# Side-chain swaps in a nanobody against a DUF4240 domain-containing protein

Target, a DUF4240 domain-containing protein: MKNYYFFLSFFLILSAAGFSQNKTTNTDELVTSTDSIVDAPKINLDSIQFKASSEMLDEEKYWAIIEKSIKETTNQEDQEIFLVSEIEHLSPKEMIGFRLRTDKLLFDSYTSNLWCANYVISNGASEDGFDYFRCWLISRGKEAFYKTQETPDYLVNLVGNEPEVHDFEGFWYVGMNAFKNMTHKDAEAYIDYENFKTNDENYPILEFNWNVDEPKTMEVICPVLFKKFWKK

Starting nanobody, numbered sequentially along the chain: QVQLVESGGGLVQAGGSLRLSCAASGSISRYPALGWYRQAPGKQRELVAAIFSDGTTNYADSVKGRFTLSRDNAKNTVYLQMNSLKPEDTAVYYCNVRYMRQYWGQGTQVTVSS

Backbone model:
């Protein structure tokens, strides 16, 4: 178990074991020399005059980071830790860009068909649950993400044999956690929402082409998943 | 999903003060940003003030020095103290939480008479 201090504890109470150094920022004058290596910010945003960004991380670079995390880890807890560590090597602009790319992919996957697939494999879904599911899907890599949107039955290759919820809320935080670790500032203050239009205000109003009271409408969308998981 | 309920709006004379409150149905300490927006008739909704998890704040230029944003994590409540109110501050004020999706309150009317 790697002791990345408090980041998982703040955001992953659900399943994380983390060790916290939750302190108000240490006074630099009172910090012993041994603490300066761990607690000092690595990047001073004011000295580089970093301003808010609306620029997404390059998509190919984004997916390379995700796919490396899949290759190097065997579970969500370790993958989350790995992702934070990898993103910490990026510039502050790129750390913001990682979060913005995640938001774009969450926006792009907000569809009636994908909602149906999640509903079937979980035997139900909530609005929050669908957000967490899409985080999980992104964490499975580029092929998983795009093929599932083209063909929802692709999920059969990613899930077990029983209905269950697939969620990864912690995935959404990894870029913000890296930014906080390196700068001691909240990433949210450095997002230019005026020029980045994939927030809630721009989400489509979905017209569902399926209905739980008419199960055939779900089966048409994802016949393999429906046969395997939907048990009336 | 968090629910947000605003209170404290009303009618006030120019130069007066109001304190808006936003009560959240759950812990507010987990969210990256909390704040207030406002929308005047015929205008786009605009940011008034935001507070971030590191304690820093942003204010619209039109309200700097007059409005103060604060929060009470124990009560899951965000406050907007509005002083030296002007007729131009007349608007519906909305509490906002930023997460994967944004959450909005129903709004509270503030009317500043000249």
């Amino acid at each position: 178990m790697k002791n990345y201090y408090f980041f998982l504890s703040f955001f992953l109470i659900l399943s994380a074991a983390g060790f916290s150094q939750n302190k108000t920022t240490n006074t630099d004058e009172l910090v012993t020399s041994t603490d300066s290596i761990v607690d000092a910010p690595k990047i001073n945003l004011d000295s580089i005059q970093f301003k808010a960004s609306s620029e997404m991380l390059d998509e190919e670079k984004y997916w390379a980071i995700i796919e490396k995390s899949i290759k190097e880890t065997t579970n969500q807890e370790d993958q989350e830790i790995f992702l934070v560590s990898e993103i910490e090597h990026l510039s502050p602009k790129e750390m913001i860009g990682f979060r913005l790319r995640t938001d774009k992919l969450l926006f792009d996957s907000y569809t009636s068909n994908l909602w149906c697939a999640n509903y079937v494999i979980s035997n139900g879904a909530s609005e929050d649950g669908f957000d967490y599911f899409r985080c999980w899907l992104i964490s499975r890599g580029k092929e998983a993400f795009y093929k599932t949107q083209e063909t929802p039955d692709y999920l059969v290759n990613l899930v077990g044999n029983e209905p269950e919820v697939h969620d990864f809320e912690g995935f959404w935080y990894v870029g913000m956690n890296a930014f906080k670790n390196m700068t001691h500032k909240d990433a949210e203050a450095y997002i230019d929402y005026e020029n980045f239009k994939t927030n809630d205000e721009n989400y489509p109003i979905l017209e569902f082409n399926w209905n739980v009271d008419e199960p055939k409408t779900m089966e048409v969308i994802c016949p393999v998943l429906f046969k395997k998981f939907w048990k009336k | 999903q968090v629910q947000l309920v605003e209170s404290g709006g009303g009618l006030v004379q120019a130069g007066g003060s109001l304190r808006l409150s936003c009560a959240a149905s759950g812990s507010i300490s987990r969210y990256p940003a909390l704040g207030w927006y406002r929308q005047a008739p015929g205008k786009q909704r605009e940011l008034v003030a935001a507070i971030f998890s590191d304690g820093t704040t942003n204010y619209a230029d039109s309200v700097k020095g007059r409005f103060t944003l604060s929060r009470d994590n124990a009560k899951n409540t965000v406050y907007l103290q509005m002083n030296s109110l002007k007729p131009e501050d007349t608007a519906v004020y909305y509490c906002n939480v930023r997460y994967m999706r944004q959450y909005w309150g129903q709004g509270t009317q503030v009317t500043v008479s000249s």

All structures and binding effects described here come from computation, and none has been measured.

## Round 1: T56S

The swap T56S, in CDR2, ranks higher than the starting design and becomes the running best. It removes a methyl group and keeps the hydroxyl. Neither threonine nor serine makes a lasting contact with the target, so the contacts do not explain the gain.

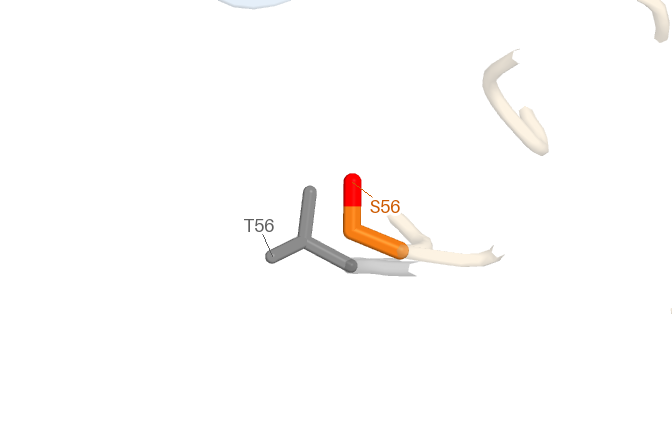
T56S, with the old side chain in gray and the new in orange; target residues, blue in the close-ups, are too distant to appear here. Here and below, any dashes link polar atoms that lie close in one sampled model; the text goes by what most predictions agree on, which may be fewer bonds.

## Round 2: R101Y

With R101Y, in CDR3, predicted affinity decreases sharply, and the arginine stays. Binder R101 forms salt bridges with target E127 and D131 and lies against E127 and Y203, despite the target's positive R134 nearby. The tyrosine variant cannot be placed reliably on the target, leaving no new contacts to compare. A rigid ring may fit poorly where a long, flexible chain lies.

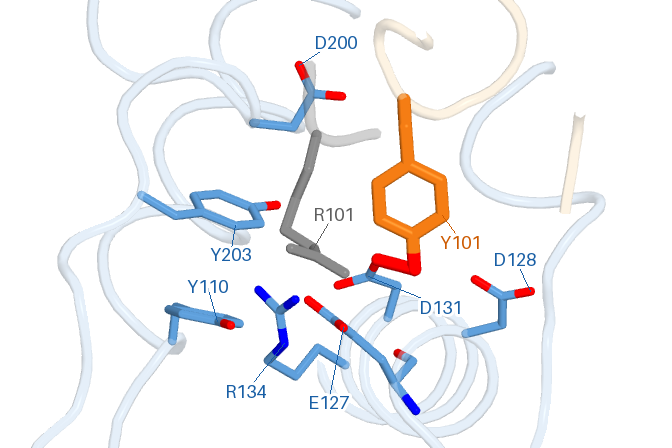
R101Y among target Y110, E127, D131, R134 and Y203.

## Round 3: P32V + Y99H

Together, P32V in CDR1 and Y99H in CDR3 are predicted to stabilize the complex, and both are carried forward. Valine rests against target W172 and E188, as proline does. At binder position 99, tyrosine hydrogen-bonds to target Y132 and E169, whereas the smaller histidine bonds to E169 and Y173, still touching W172.

Elsewhere, binder Q102 gains a backbone hydrogen bond to target D200, and binder Q1 loses one to target D128. The rearranged bonds may suit this mixed aromatic and acidic surface, but neither swap can take the credit alone.

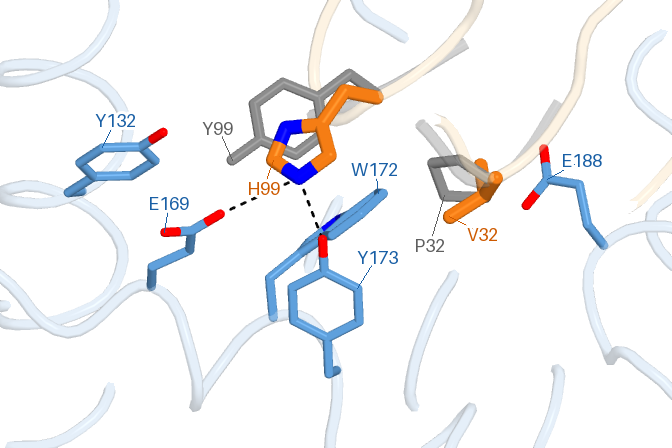
P32V + Y99H with target Y132, E169, W172, Y173 and E188.

## Round 4: V32P + H99K

The pair V32P + H99K ranks far lower than the running best and is dropped. The restored proline keeps valine's contacts with target W172 and E188. Lysine makes a salt bridge to target E169 and a hydrogen bond to Y132, but gives up histidine's bond to Y173 and its contact with W172.

The nanobody shifts, bringing its R98 near the target's R99, another positive charge. The new salt bridge evidently cannot offset the other changes, and the missing ring may be part of the cost.

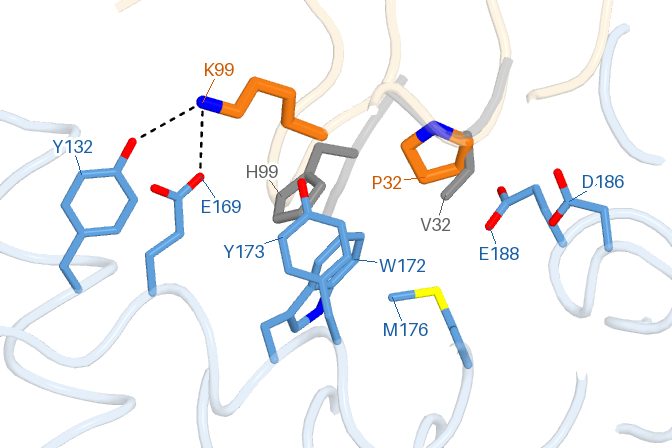
V32P + H99K near target Y132, E169, W172 and E188, with the old binder superposed on the new pose.

## Round 5: M100I

Predicted affinity increases with M100I, and this CDR3 swap joins the running best. Methionine sits among target D131, Y132, C135, E169 and W172. Isoleucine keeps D131, Y132 and W172, trading the other two for target L106. A compact, branched side chain probably fills this partly hydrophobic pocket with less flexibility to lose.

Next door, binder H99 now leans on target Y132, while binder Q102 exchanges a backbone hydrogen bond to target D200 for one through its side chain.

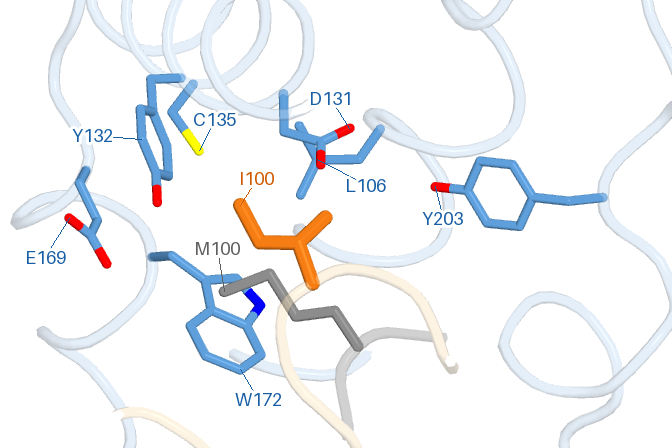
M100I surrounded by target L106, D131, Y132, C135, E169 and W172.

## Round 6: V32I

V32I is predicted to be very harmful, so valine is retained. Isoleucine touches the same target residues, W172 and E188, but the nanobody moves and its R98 loses salt bridges to target E188 and D200. The likely reading is that space is tight here, and one extra carbon is accommodated at the expense of neighbouring contacts.

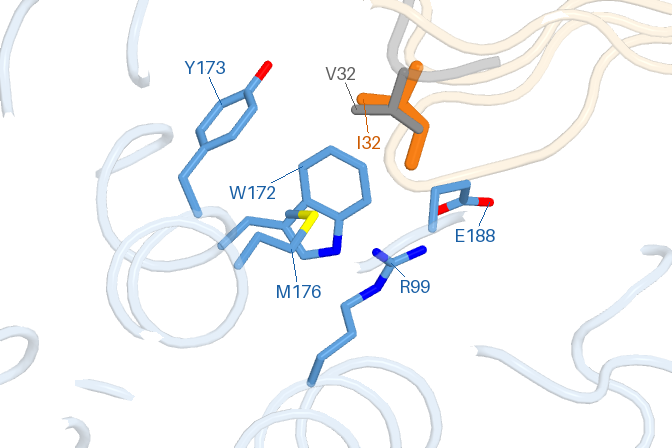
V32I beside target W172, Y173, M176 and E188.

## Round 7: F52Y + R101G

Combining F52Y in CDR2 with R101G in CDR3 gives a design that ranks lower, and neither swap is kept. Tyrosine preserves phenylalanine's contacts with target D186, E188 and A189. Glycine forfeits arginine's salt bridges to target E127 and D131 and only grazes Y203.

In the altered pose, binder D54 gains a salt bridge to target K180, but binder S53 loses its backbone bond to target D186. Removing the long side chain is the more obvious suspect, though the added hydroxyl could also contribute.

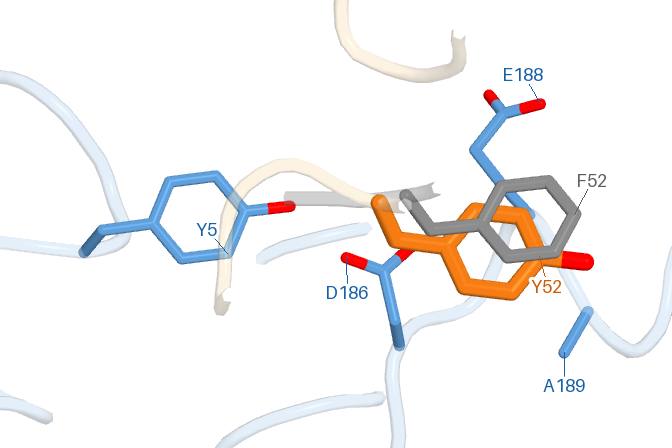
The F52Y swap with target Y5, D186, E188 and A189.

## Round 8: V32Y + H99K

V32Y + H99K is predicted to destabilize the complex greatly, leaving the running best unchanged. The bulky tyrosine loses valine's contact with target W172 and spreads over Y173, M176, D186 and E188, hydrogen-bonding to D186 and the A187 backbone. Lysine replaces histidine's packing and hydrogen bonds with just a salt bridge to target E169.

As the nanobody repositions, its F52 leaves target E188 and A189, and its R98 again approaches target R99. Crowding at binder position 32 and loss of the ring at 99 are both plausible causes, and this round cannot separate them.

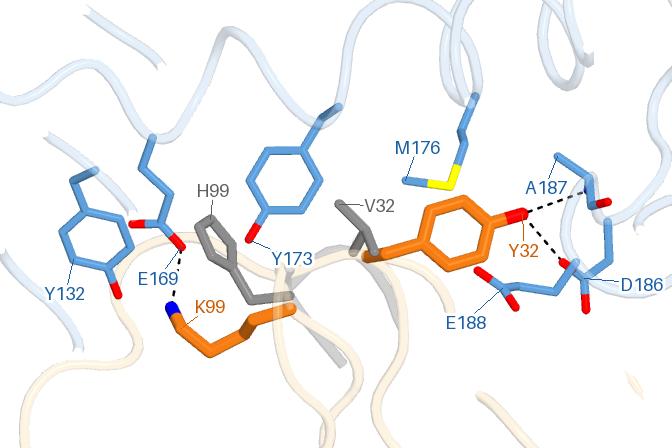
V32Y + H99K with target E169, Y173, M176, D186, A187 and E188, the old binder overlaid on the new pose.

## Round 9: F52D

F52D brings a large decrease in predicted affinity and is discarded. The phenyl ring covers target D186, E188 and A189, whereas aspartate finds no stable partner. The pose changes, and binder V32 loses contact with target E188. The swap probably costs twice, removing a broad packing surface and presenting a negative charge to an acidic patch.

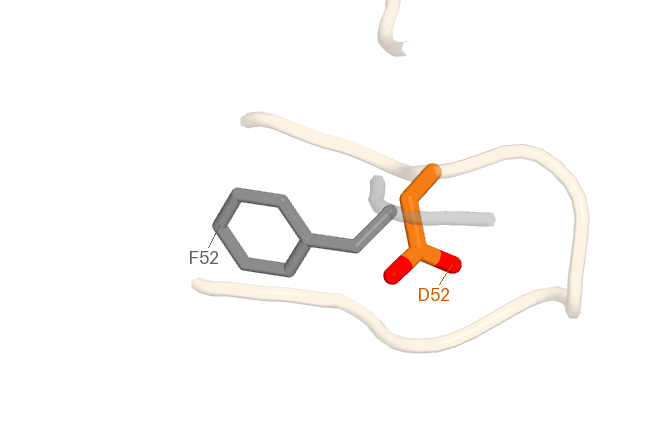
F52D, with the old binder superposed on the new pose and no target residue near enough to draw.

## Round 10: A33Y + S56Y

With A33Y in CDR1 and S56Y in CDR2, the design ranks far lower, and the running best stands. Binder Y33 contacts target E188, as alanine does. Binder Y56, unlike the unengaged serine, reaches target N22 and hydrogen-bonds to its backbone.

Meanwhile the nanobody shifts, and target D200 loses both its salt bridge to binder R98 and a hydrogen bond from binder Q102. Added bulk at either site may be displacing CDR3.

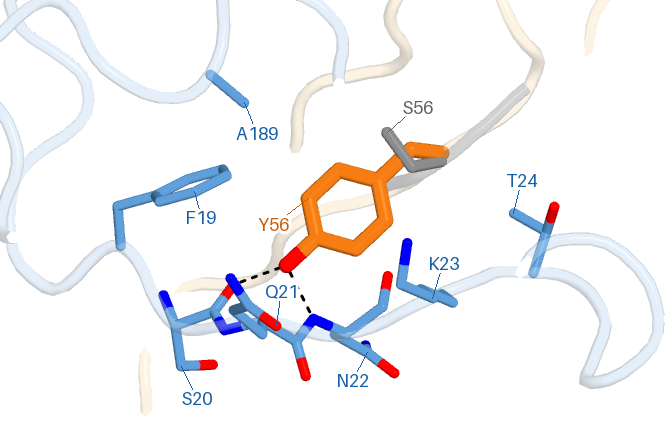
The S56Y swap near target N22 and its neighbours, with the old binder overlaid on the new pose.

## Round 11: S53G

S53G, in CDR2, is predicted to be harmless but offers no gain, so serine stays. The hydrogen bond to target D186 comes from the binder's backbone, and glycine preserves it, which may explain the tolerance. The pose does move, and binder Q102 and Y103 lose hydrogen bonds to target D200 and D128, respectively, at no apparent net cost.

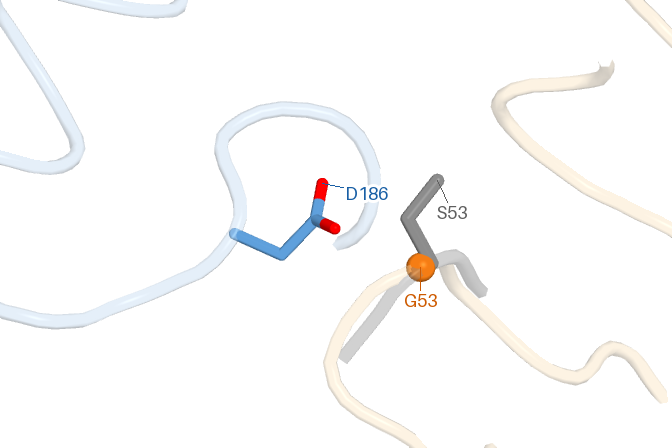
S53G next to target D186.

## Round 12: S56R

Predicted affinity decreases with S56R, which is not adopted. Serine has no steady partner, and the much longer arginine merely brushes target K185, while binder Q102 loses a hydrogen bond to target D200. A positive charge near a lysine may be unfavorable, but such faint contact is a thin explanation.

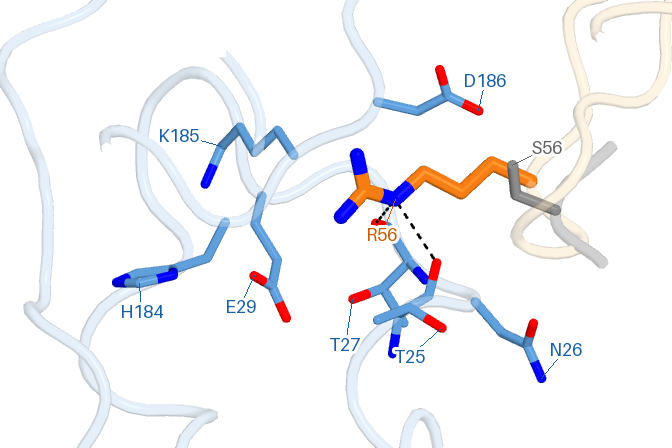
S56R with target E29, H184, K185 and D186.

## Round 13: Y103W

Y103W, at the end of CDR3, ranks about level with the running best, which keeps its tyrosine. Tryptophan loses the hydrogen bond to target D128 and makes no persistent contact of its own. Binder R98 and Q102 also lose interactions with target D200, while binder D54 gains a salt bridge to target K180. Either these changes balance or the lost contacts contribute little.

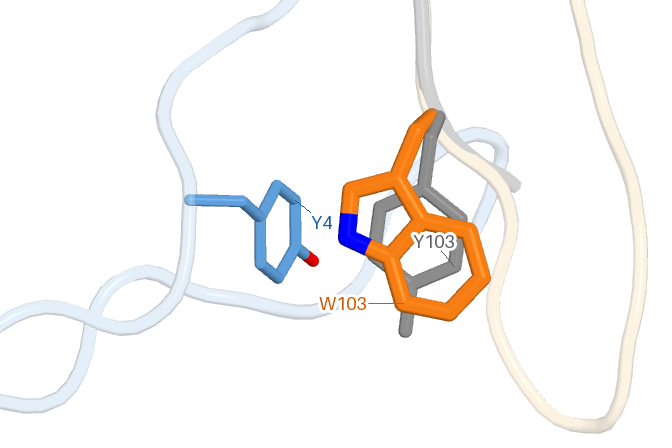
Y103W near target Y4, with the old binder superposed on the new pose.

## Round 14: R101M

R101M leaves predicted affinity essentially unchanged, and arginine is retained. Methionine gives up the salt bridges to target E127 and D131 and lies against Y110 and Y203, while binder Y103 loses its bond to target D128. Being neutral, methionine also avoids repulsion from target R134. Set beside the tyrosine and glycine variants, this suggests that length and flexibility matter more here than charge.

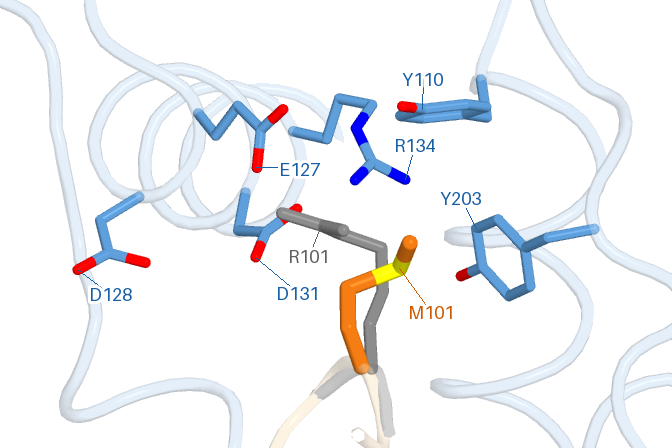
R101M among target Y110, E127, D131, R134 and Y203.

## What this target wants from a binder

The overall best design carries T56S + P32V + Y99H + M100I. It ranks far higher than the start, and its interface is predicted with confidence.

Final sequence: QVQLVESGGGLVQAGGSLRLSCAASGSISRYVALGWYRQAPGKQRELVAAIFSDGSTNYADSVKGRFTLSRDNAKNTVYLQMNSLKPEDTAVYYCNVRHIRQYWGQGTQVTVSS

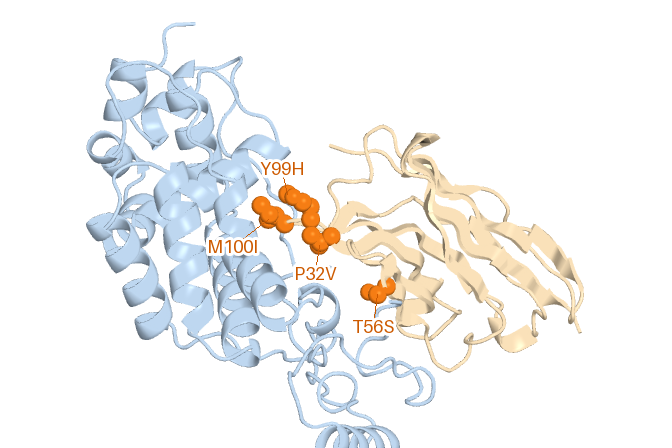
The final complex, with the target pale blue, the nanobody pale orange and the side chains of T56S, P32V, Y99H and M100I as orange spheres.

The predictions favor a close fit around target W172, supplied by binder V32, H99 and I100. That means a small hydrophobic residue at 32, a hydrogen-bonding ring at 99 and a branched aliphatic chain at 100, with the caveat that valine and histidine are supported as a pair. Binder position 52 appears to need an aromatic face against target D186, E188 and A189. Binder position 101 suits a long, flexible chain reaching target Y203, either arginine or methionine. Binder R98 bridges target E188 and D200, although no swap tests it directly.

On the binder's periphery, 53 tolerates glycine and 103 tolerates tryptophan, while 56 fares best as serine. The predictions argue against extra bulk at 32, aspartate at 52, arginine at 56 and tyrosine at 101. Lysine at 99, glycine at 101 and tyrosines at 33 and 56 also look unfavorable, though they are seen only in paired swaps. Acidic as this site is, the predictions appear to reward shape and an undisturbed CDR3 core more than added positive charge.